Design review of a nanobody against UPF0201 protein DRO33_05315

The target, from an unclassified Candidatus Bathyarchaeota archaeon, possibly one domain of the protein: MGRARKGGALREVEDLVATPVNPTEDPDKVRRAVENVLFGAEYELRSAGVGQVLVARARGLDALSKLRALIRMERISDAFRAALMSGVEGDRIVFYLNKQAAYVRHLSLSEPSGESPLGPIRFEVRCDDPKALIDWLAPRTV

The starting nanobody (VHH): QVQLQESGGGLVQAGGSLRLSCAASGSKISDKAVGWYRQAPGKQREFVAISSGDASGYAGSVKGRFTISRDNAKNTVYLQMNSLEPEDTAVYYCNVIYRILQYWGQGTQVTVSA

Computed backbone of the complex, before any changes:
């Protein structure tokens, strides 16, 4: 009998990521920003008023591997963990990243409205054990 | 905590140039992302430029005219603004990302006259 908490929680990770693509933005650069923080996603560009929304969907822990690497490289695990914990709602974790920072492969948390009308990258991560996912993604550094 | 102080703003005629400076204290910026935003009267704050390592990004409205750079020895970030237009008139804010948080300066006024 394996440990139910480890096996069950981390196998059923689903990621939904969305960010605006405004008329003044280059869609290829917006996609690049998302690709810098999300691995192996399927992308869909949807019309939304005068602009568009880039939607990315991915599954499994591997999809979050780039984000995890950036968290470790920037040595921001404890701070990112706090933000992830505050974003837990039931079986999901919601947080927002600065899109321009992501484009240059740097992590910055953003408010839901973003730093400007260009808007942030919104992550919604669903799994059956958000705290276990957070422990894996942004472990305590003592 | 990071403290930021912008300078170099002023009044300039259309077609002219200005160089903005942002001196950082309290942390080195060499391994941080740095950027510029601006806000014109009655408008929302607008992204201008960002830099991290070798990478940089610009708003479409300023691409080719503005250049972000930094001097890590002086712990200072710059915005070189060329071919200025009246639509560039705004308060310009320096921004640094430190430990996932964004820190902002108080801003410097740039006014471009026709």
């Amino acid at each position: 009998m394996g440990r139910a908490r480890k096996g069950g929680a981390l196998r059923e990770v689903e990621d939904l990521v969305a960010t605006p693509v405004n008329p003044t933005e280059d869609p290829d650069k917006v996609r690049r920003a998302v690709e810098n923080v999300l691995f192996g996603a399927e992308y869909e560009l949807r019309s939304a008023g005068v602009g568009q929304v880039l939607v990315a969907r991915a599954r499994g822990l591997d999809a979050l591997s780039k984000l995890r690497a950036l968290i470790r490289m920037e040595r921001i695990s404890d701070a990112f963990r706090a933000a992830l914990m505050s974003g837990v709602e039931g079986d999901r974790i919601v947080f927002y990243l600065n899109k321009q920072a992501a484009y240059v492969r740097h992590l910055s948390l953003s408010e839901p409205s973003g730093e400007s009308p260009l808007g942030p990258i919104r992550f919604e991560v669903r799994c059956d054990d958000p705290k276990a996912l957070i422990d894996w993604l942004a472990p305590r550094t003592v | 905590q990071v403290q930021l102080q912008e300078s170099g703003g002023g009044l300039v005629q259309a077609g002219g140039s200005l160089r903005l400076s942002c001196a950082a204290s309290g942390s080195k910026i060499s391994d941080k992302a740095v950027g510029w935003y601006r806000q014109a009267p009655g408008k929302q704050r607008e992204f201008v430029a960002i830099s991290s390592g070798d990478a940089s990004g610009y708003a479409g409205s300023v691409k080719g005219r503005f250049t972000i750079s930094r001097d890590n020895a002086k712990n200072t970030v710059y915005l070189q603004m060329n071919s200025l237009e009246p639509e560039d008139t705004a308060v310009y804010y320096c921004n640094v990302i430190y430990r996932i948080l964004q820190y902002w300066g108080q801003g410097t006024q740039v006014t471009v006259s026709a």

Residues are numbered sequentially along each chain, without an antibody numbering scheme. All structures and binding outcomes here were computed, not measured.

The site combined helices and loops of the target. The binder's CDR3 placed Ile100 against a hydrophobic patch formed by the target's Ile76, Ala79, Phe80 and Leu109. CDR2 covered the helical stretch from target Gln100 to Val104, CDR1 met target His106, and the framework lay along the target loop from Glu115 to Leu118. Each step altered the running best, which began as the starting nanobody, and was compared with it.

The first step, Ala33Asn/Ile97Asn, was predicted to be strongly unfavorable. Both original side chains had rested on the target's His106, with Ile97 also touching its Ser108. The variant could not be placed reliably on the target. Burying polar amides where nonpolar groups had sat may have been costly, but neither change was tested alone, and both were dropped.

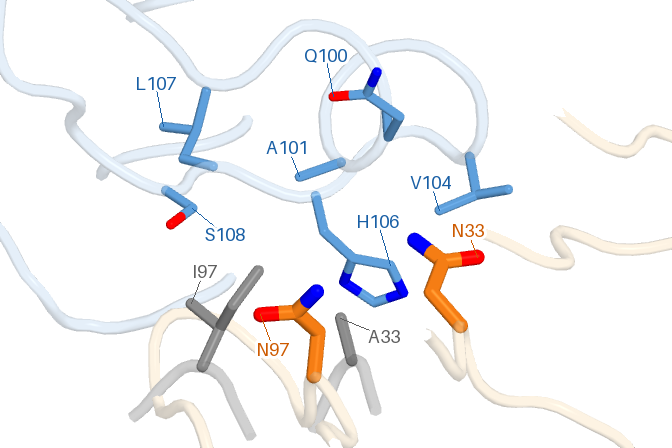
Ala33Asn/Ile97Asn near target Ala101, His106 and Ser108, with old side chains in gray, new ones in orange and target residues in blue. The close-ups each come from a single predicted structure, whose polar contacts are dashed; the description keeps to bonds found in a majority of the models.

For the complex, Ile100Leu was predicted to enhance affinity. Leucine kept the contacts with the target's Ile76, Ala79, Phe80 and Leu109 and added packing against its Leu107 and Ser108. A hydrogen bond from the binder's backbone to Ser108 disappeared, while the main-chain bond with Leu109 held. Moving the branch one carbon outward probably suited the shape of the patch. This variant became the running best.

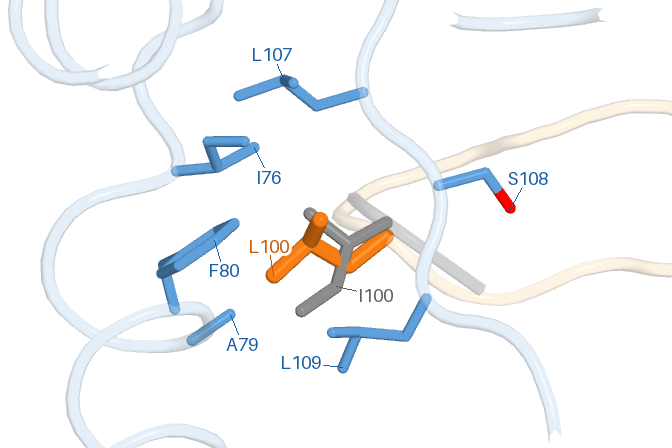
Ile100Leu among target Ile76, Ala79, Phe80, Leu107 and Leu109.

With Ala33Ser, predicted binding suffered badly. Serine touched the target's His106 as alanine had, but elsewhere the binder's Tyr37 lost a hydrogen bond to target Asn98. A hydroxyl may be hard to accommodate here, although the contacts hardly explained so large a loss. Ala33 stayed.

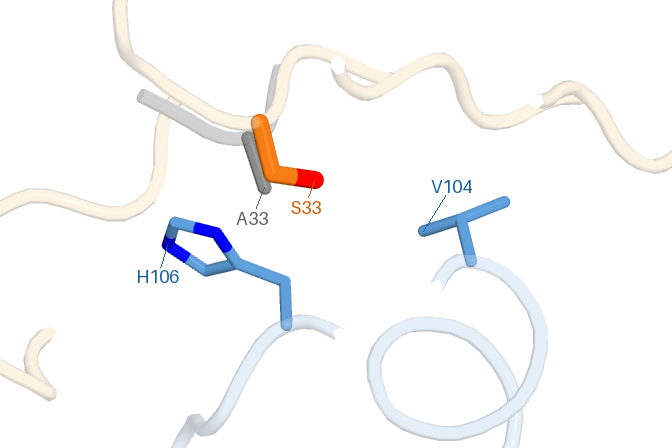
Ala33Ser beside target Val104 and His106.

The Ala55Leu variant's modelled grip was about as tight as before. The larger CDR2 side chain still met the target's Val104 and also reached its Arg105. The extra contact brought no evident gain, and the change was not kept.

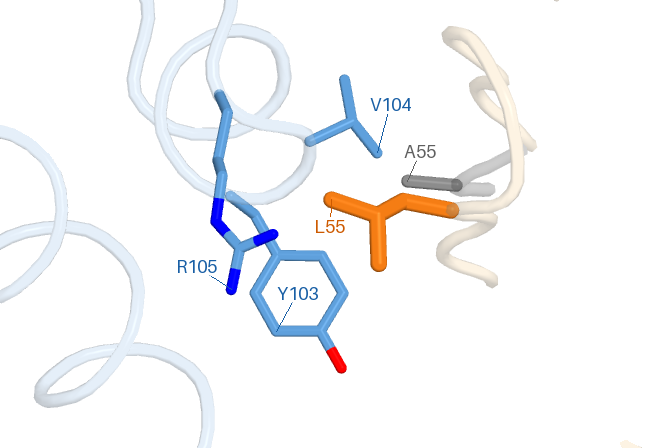
Ala55Leu near target Tyr103, Val104 and Arg105.

Gln102Arg came out as unfavorable in the prediction. In CDR3, glutamine had hydrogen-bonded to the target's Ser108 and Glu115. Arginine formed a salt bridge with Glu115 but gave up the bond to Ser108, and the binder's Tyr37 lost its contact with Glu115. The charge pair apparently did not repay those losses and the cost of shedding water, so it was dropped.

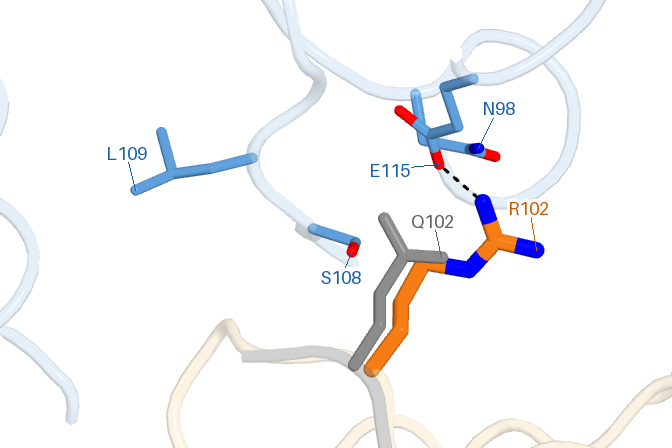
Gln102Arg near target Asn98, Ser108 and Glu115.

The next step, Ile97Val/Leu100Tyr, was computed to reduce affinity sharply. No dependable arrangement of the complex emerged. Valine shortened the side chain that had met the target's His106 and Ser108, while tyrosine brought a bulky, polar-tipped ring to the hydrophobic patch. Either could have been responsible, and neither was kept.

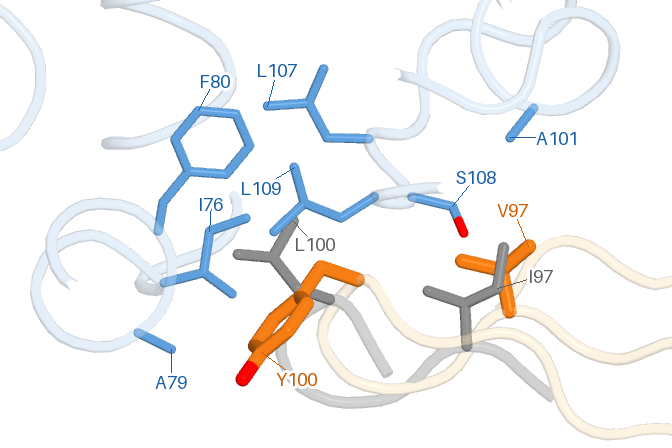
Ile97Val/Leu100Tyr near target Ile76, Phe80, Ser108 and Leu109.

As for Ala33Tyr/Ile97His, binding was expected to suffer severely. Two rings replaced the aliphatic side chains beside the target's His106, and the variant's position on the target was uncertain. Crowding was a plausible cause, and the pair was discarded.

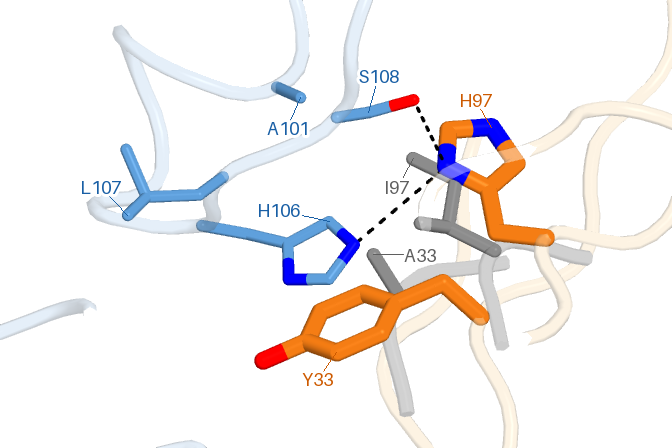
Ala33Tyr/Ile97His near target Ala101, His106 and Ser108.

The predicted hold of Ser52Asp/Gly57Pro was far looser than that of the running best. In CDR2, Ser52 had lain against the target's Val104, and Gly57 had only grazed its Tyr103 and Val104. The variant, with a charge beside a nonpolar residue and a stiffer backbone, gave no trustworthy complex and was set aside.

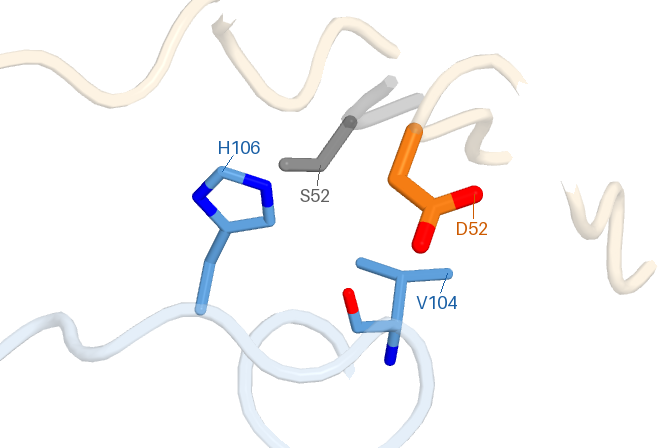
Ser52Asp beside target Val104 and His106.

Gly57Pro alone was predicted to be highly unfavorable. Again the binder could not be placed with confidence, so proline was enough to account for the previous result, leaving the effect of Asp52 unknown. Proline restricts backbone angles and removes an amide hydrogen, which may have distorted this end of CDR2. It was not adopted.

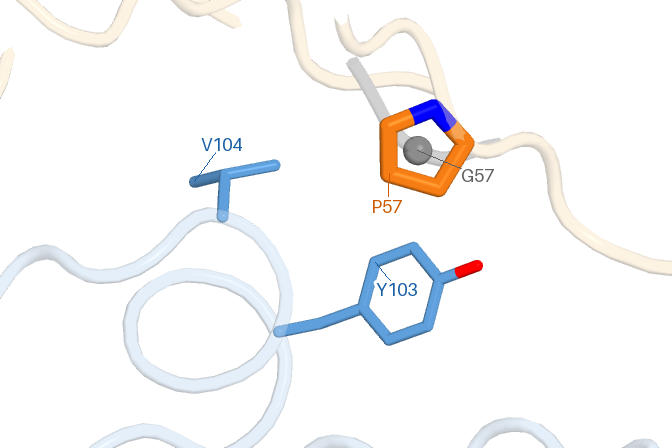
Gly57Pro near target Tyr103 and Val104.

Leu100Met lowered the computed affinity. Methionine reached the target's Ile76, Ala79, Phe80 and Leu109 but lost the packing against its Leu107 and Ser108. The backbone's hydrogen bond to Leu109 gave way to one with Ser108. Like isoleucine, methionine covered less of the patch, suggesting that shape mattered as well as hydrophobicity. Leu100 stayed.

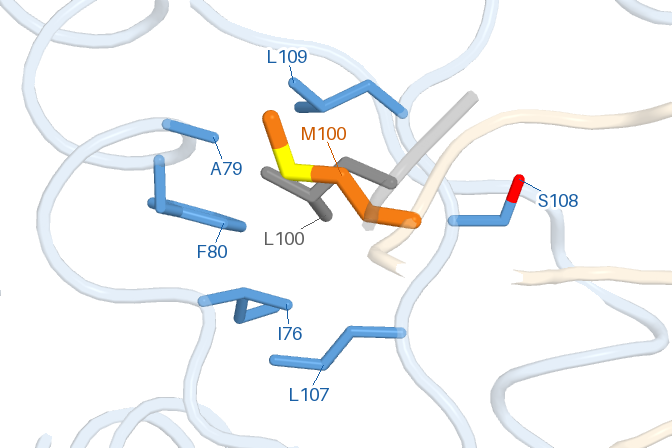
Leu100Met among target Ile76, Phe80, Leu107, Ser108 and Leu109.

With Ser52Gly/Gln102Met, predicted binding improved greatly. Gly52 only brushed the target's Val104 and His106. Met102 gave up glutamine's hydrogen bonds to target Ser108 and Glu115 and settled against Asn98, while the binder's Ile97 traded contact with target His106 for Ala101. Removing the serine side chain may have let the binder seat better, and methionine may have been cheaper to bury than glutamine. The credit could not be divided, and both changes entered the running best.

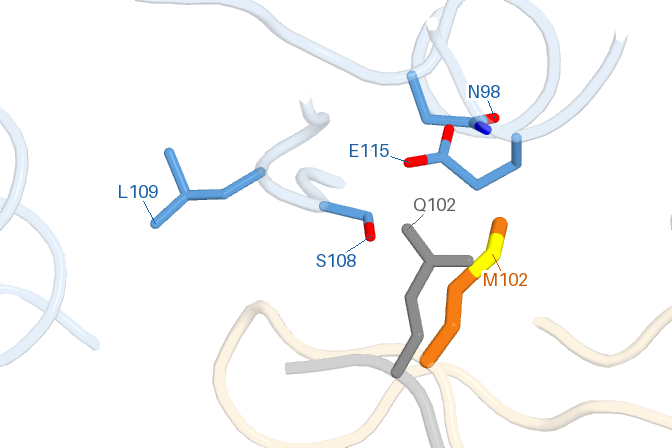
Gln102Met near target Asn98, Ser108 and Glu115.

The Ile50Glu/Leu100Pro variant was modelled as gripping far more loosely. It yielded no reliable complex. Glutamate put a charge where Ile50 had covered the target's Gln100, Ala101 and Val104. Proline removed both leucine's reach into the patch and the amide hydrogen available for backbone pairing. Either was a plausible cause, and both were dropped.

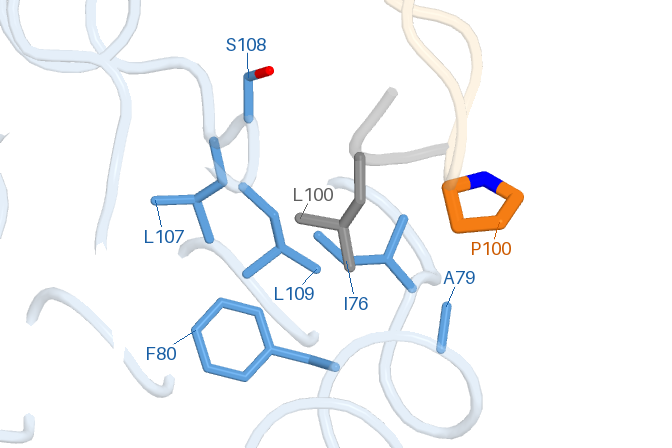
Leu100Pro, laid onto the earlier design's pose, near target Ile76, Phe80 and Leu109.

The prediction for Ala55Leu/Ile97Val was very unfavorable. The binder shifted, taking Leu55 away from the target's Val104 and onto its Lys29, Gln100 and Tyr103. Val97 kept target Ser108 but lost Ala101, and the binder's Ala33, Gln44 and Phe47 lost contacts with target His106, Pro117 and Gln100, respectively. New contacts by Ala33 and Phe47 evidently did not compensate. Ala55Leu had been neutral earlier, which cast suspicion on valine, though that test preceded Gly52 and Met102. Neither change was kept.

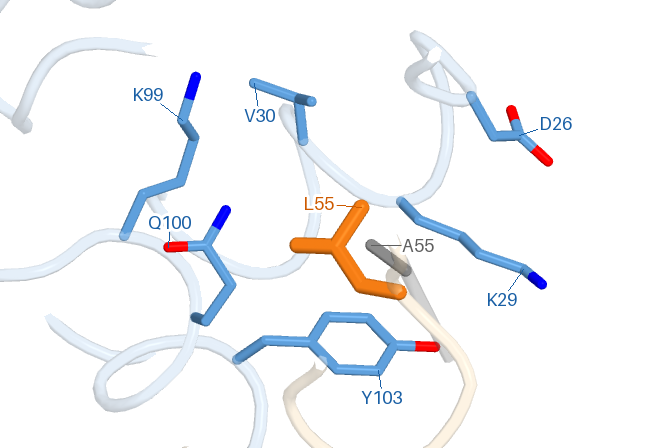
Ala55Leu near target Lys29, Gln100 and Tyr103, with the old binder laid onto the new pose.

Gly52Gln was predicted to cut affinity steeply. Glutamine made fuller contact with the target's Val104 and His106, but the binder's Ile97 left target Ala101 and returned to His106. That reversed the shift seen when glycine arrived, suggesting that a side chain here props the binder away from a better fit. Gly52 stayed.

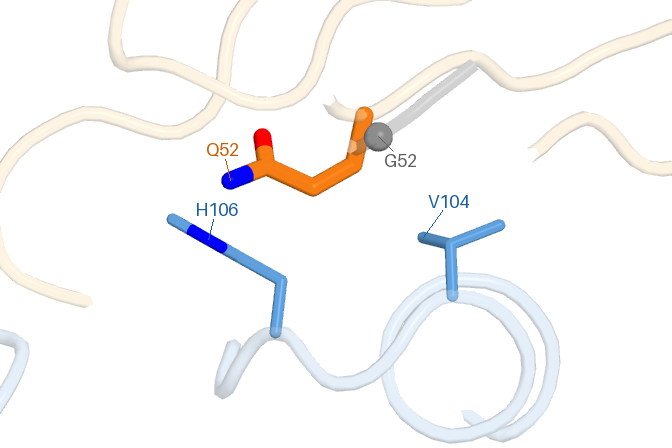
Gly52Gln beside target Val104 and His106.

With Met102Leu, computed binding was essentially unaffected. Leucine leaned on the target's Glu115 instead of its Asn98. The position seemed to accept either nonpolar side chain, and methionine was retained.

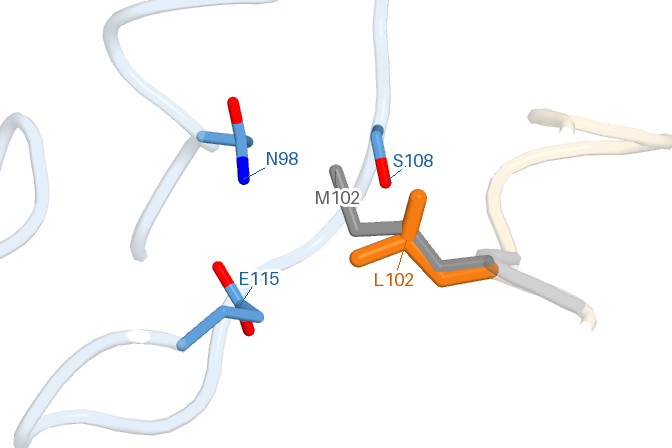
Met102Leu near target Asn98, Ser108 and Glu115.

The Gly57Leu variant's predicted grip was tighter than before. Where glycine had only skimmed the target's Tyr103 and Val104, leucine lay against its Lys29, Gln100 and Tyr103. The ring and the carbon stems of those residues probably offered useful nonpolar surface, outweighing the loss of a hydrogen bond that the binder's Leu100 backbone had regained with target Ser108. The result also suggested that proline's problem had been its backbone constraint rather than the mere addition of a side chain. This variant became the running best.

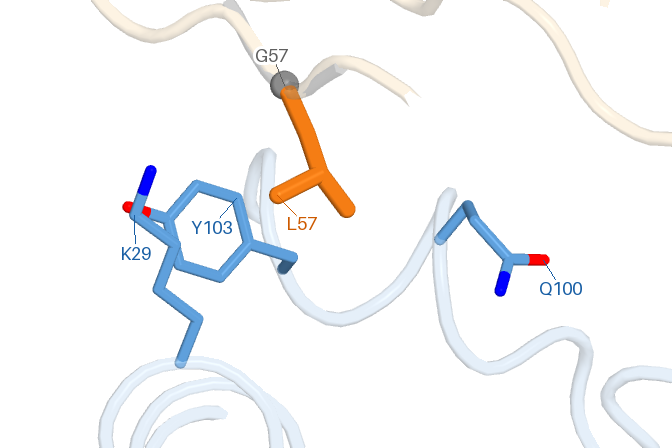
Gly57Leu beside target Lys29, Gln100 and Tyr103.

Ile50His was computed to be strongly unfavorable. Histidine kept contact with the target's Gln100 and Ala101 but lost Val104. A flat, polar ring was probably a poor substitute for a branched aliphatic group against this helix, and Ile50 stayed.

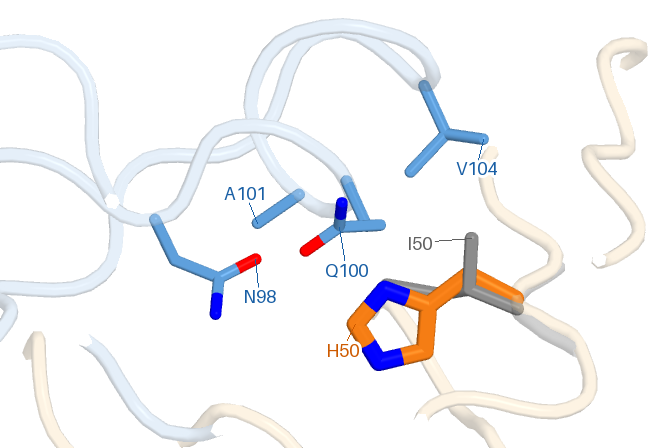
Ile50His near target Gln100, Ala101 and Val104.

Asp31Tyr/Lys32Ile was predicted to be roughly neutral for affinity. Both CDR1 positions only grazed the target's His106, before and after, although the binder's Met102 gained a contact with target Glu115. They seemed too peripheral for added hydrophobic bulk to help, and the changes were not kept.

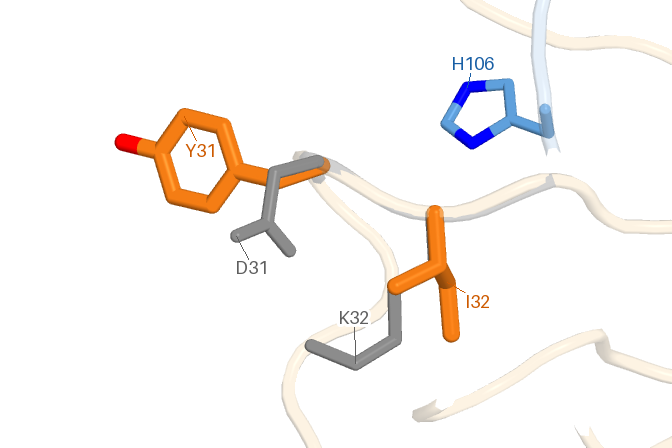
Asp31Tyr/Lys32Ile near target His106.

The best design overall carried Ser52Gly/Gly57Leu/Ile100Leu/Gln102Met. It was predicted to bind far better than the starting nanobody, with a confidently modelled interface.

Its sequence: QVQLQESGGGLVQAGGSLRLSCAASGSKISDKAVGWYRQAPGKQREFVAISGGDASLYAGSVKGRFTISRDNAKNTVYLQMNSLEPEDTAVYYCNVIYRLLMYWGQGTQVTVSA

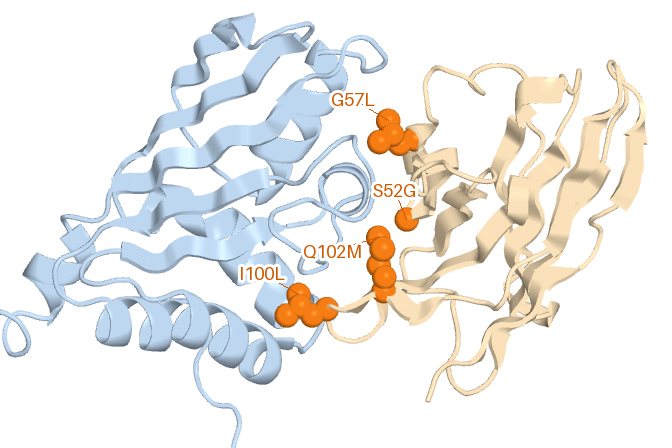
The final complex, with the target in pale blue, the binder in pale orange and side chains that differ from the start as orange spheres.

For this target, the predictions favored well-fitted aliphatic side chains. At binder position 100, leucine suited the patch of target Ile76, Ala79, Phe80, Leu107 and Leu109 better than isoleucine or methionine, with its backbone paired to Leu109. Along the target's Gln100 to Val104 stretch, they favored Ile50 and Leu57, the latter also reaching target Lys29. Ile97 appeared worth keeping, though it was never changed alone. Methionine and leucine served about equally at binder position 102. The framework's Tyr37, Gln44 and Phe47 also contacted the target but were never varied, nor was its Lys63, which remained close to the like charge of target Lys29.

Near the target's Val104 and His106, the predictions favored small residues, namely the binder's Ala33 and Gly52. They argued against serine at binder position 33, histidine at 50, glutamine at 52, proline at 57 and arginine at 102, despite its salt bridge. Extra nonpolar bulk at 31, 32 and 55 brought no predicted benefit.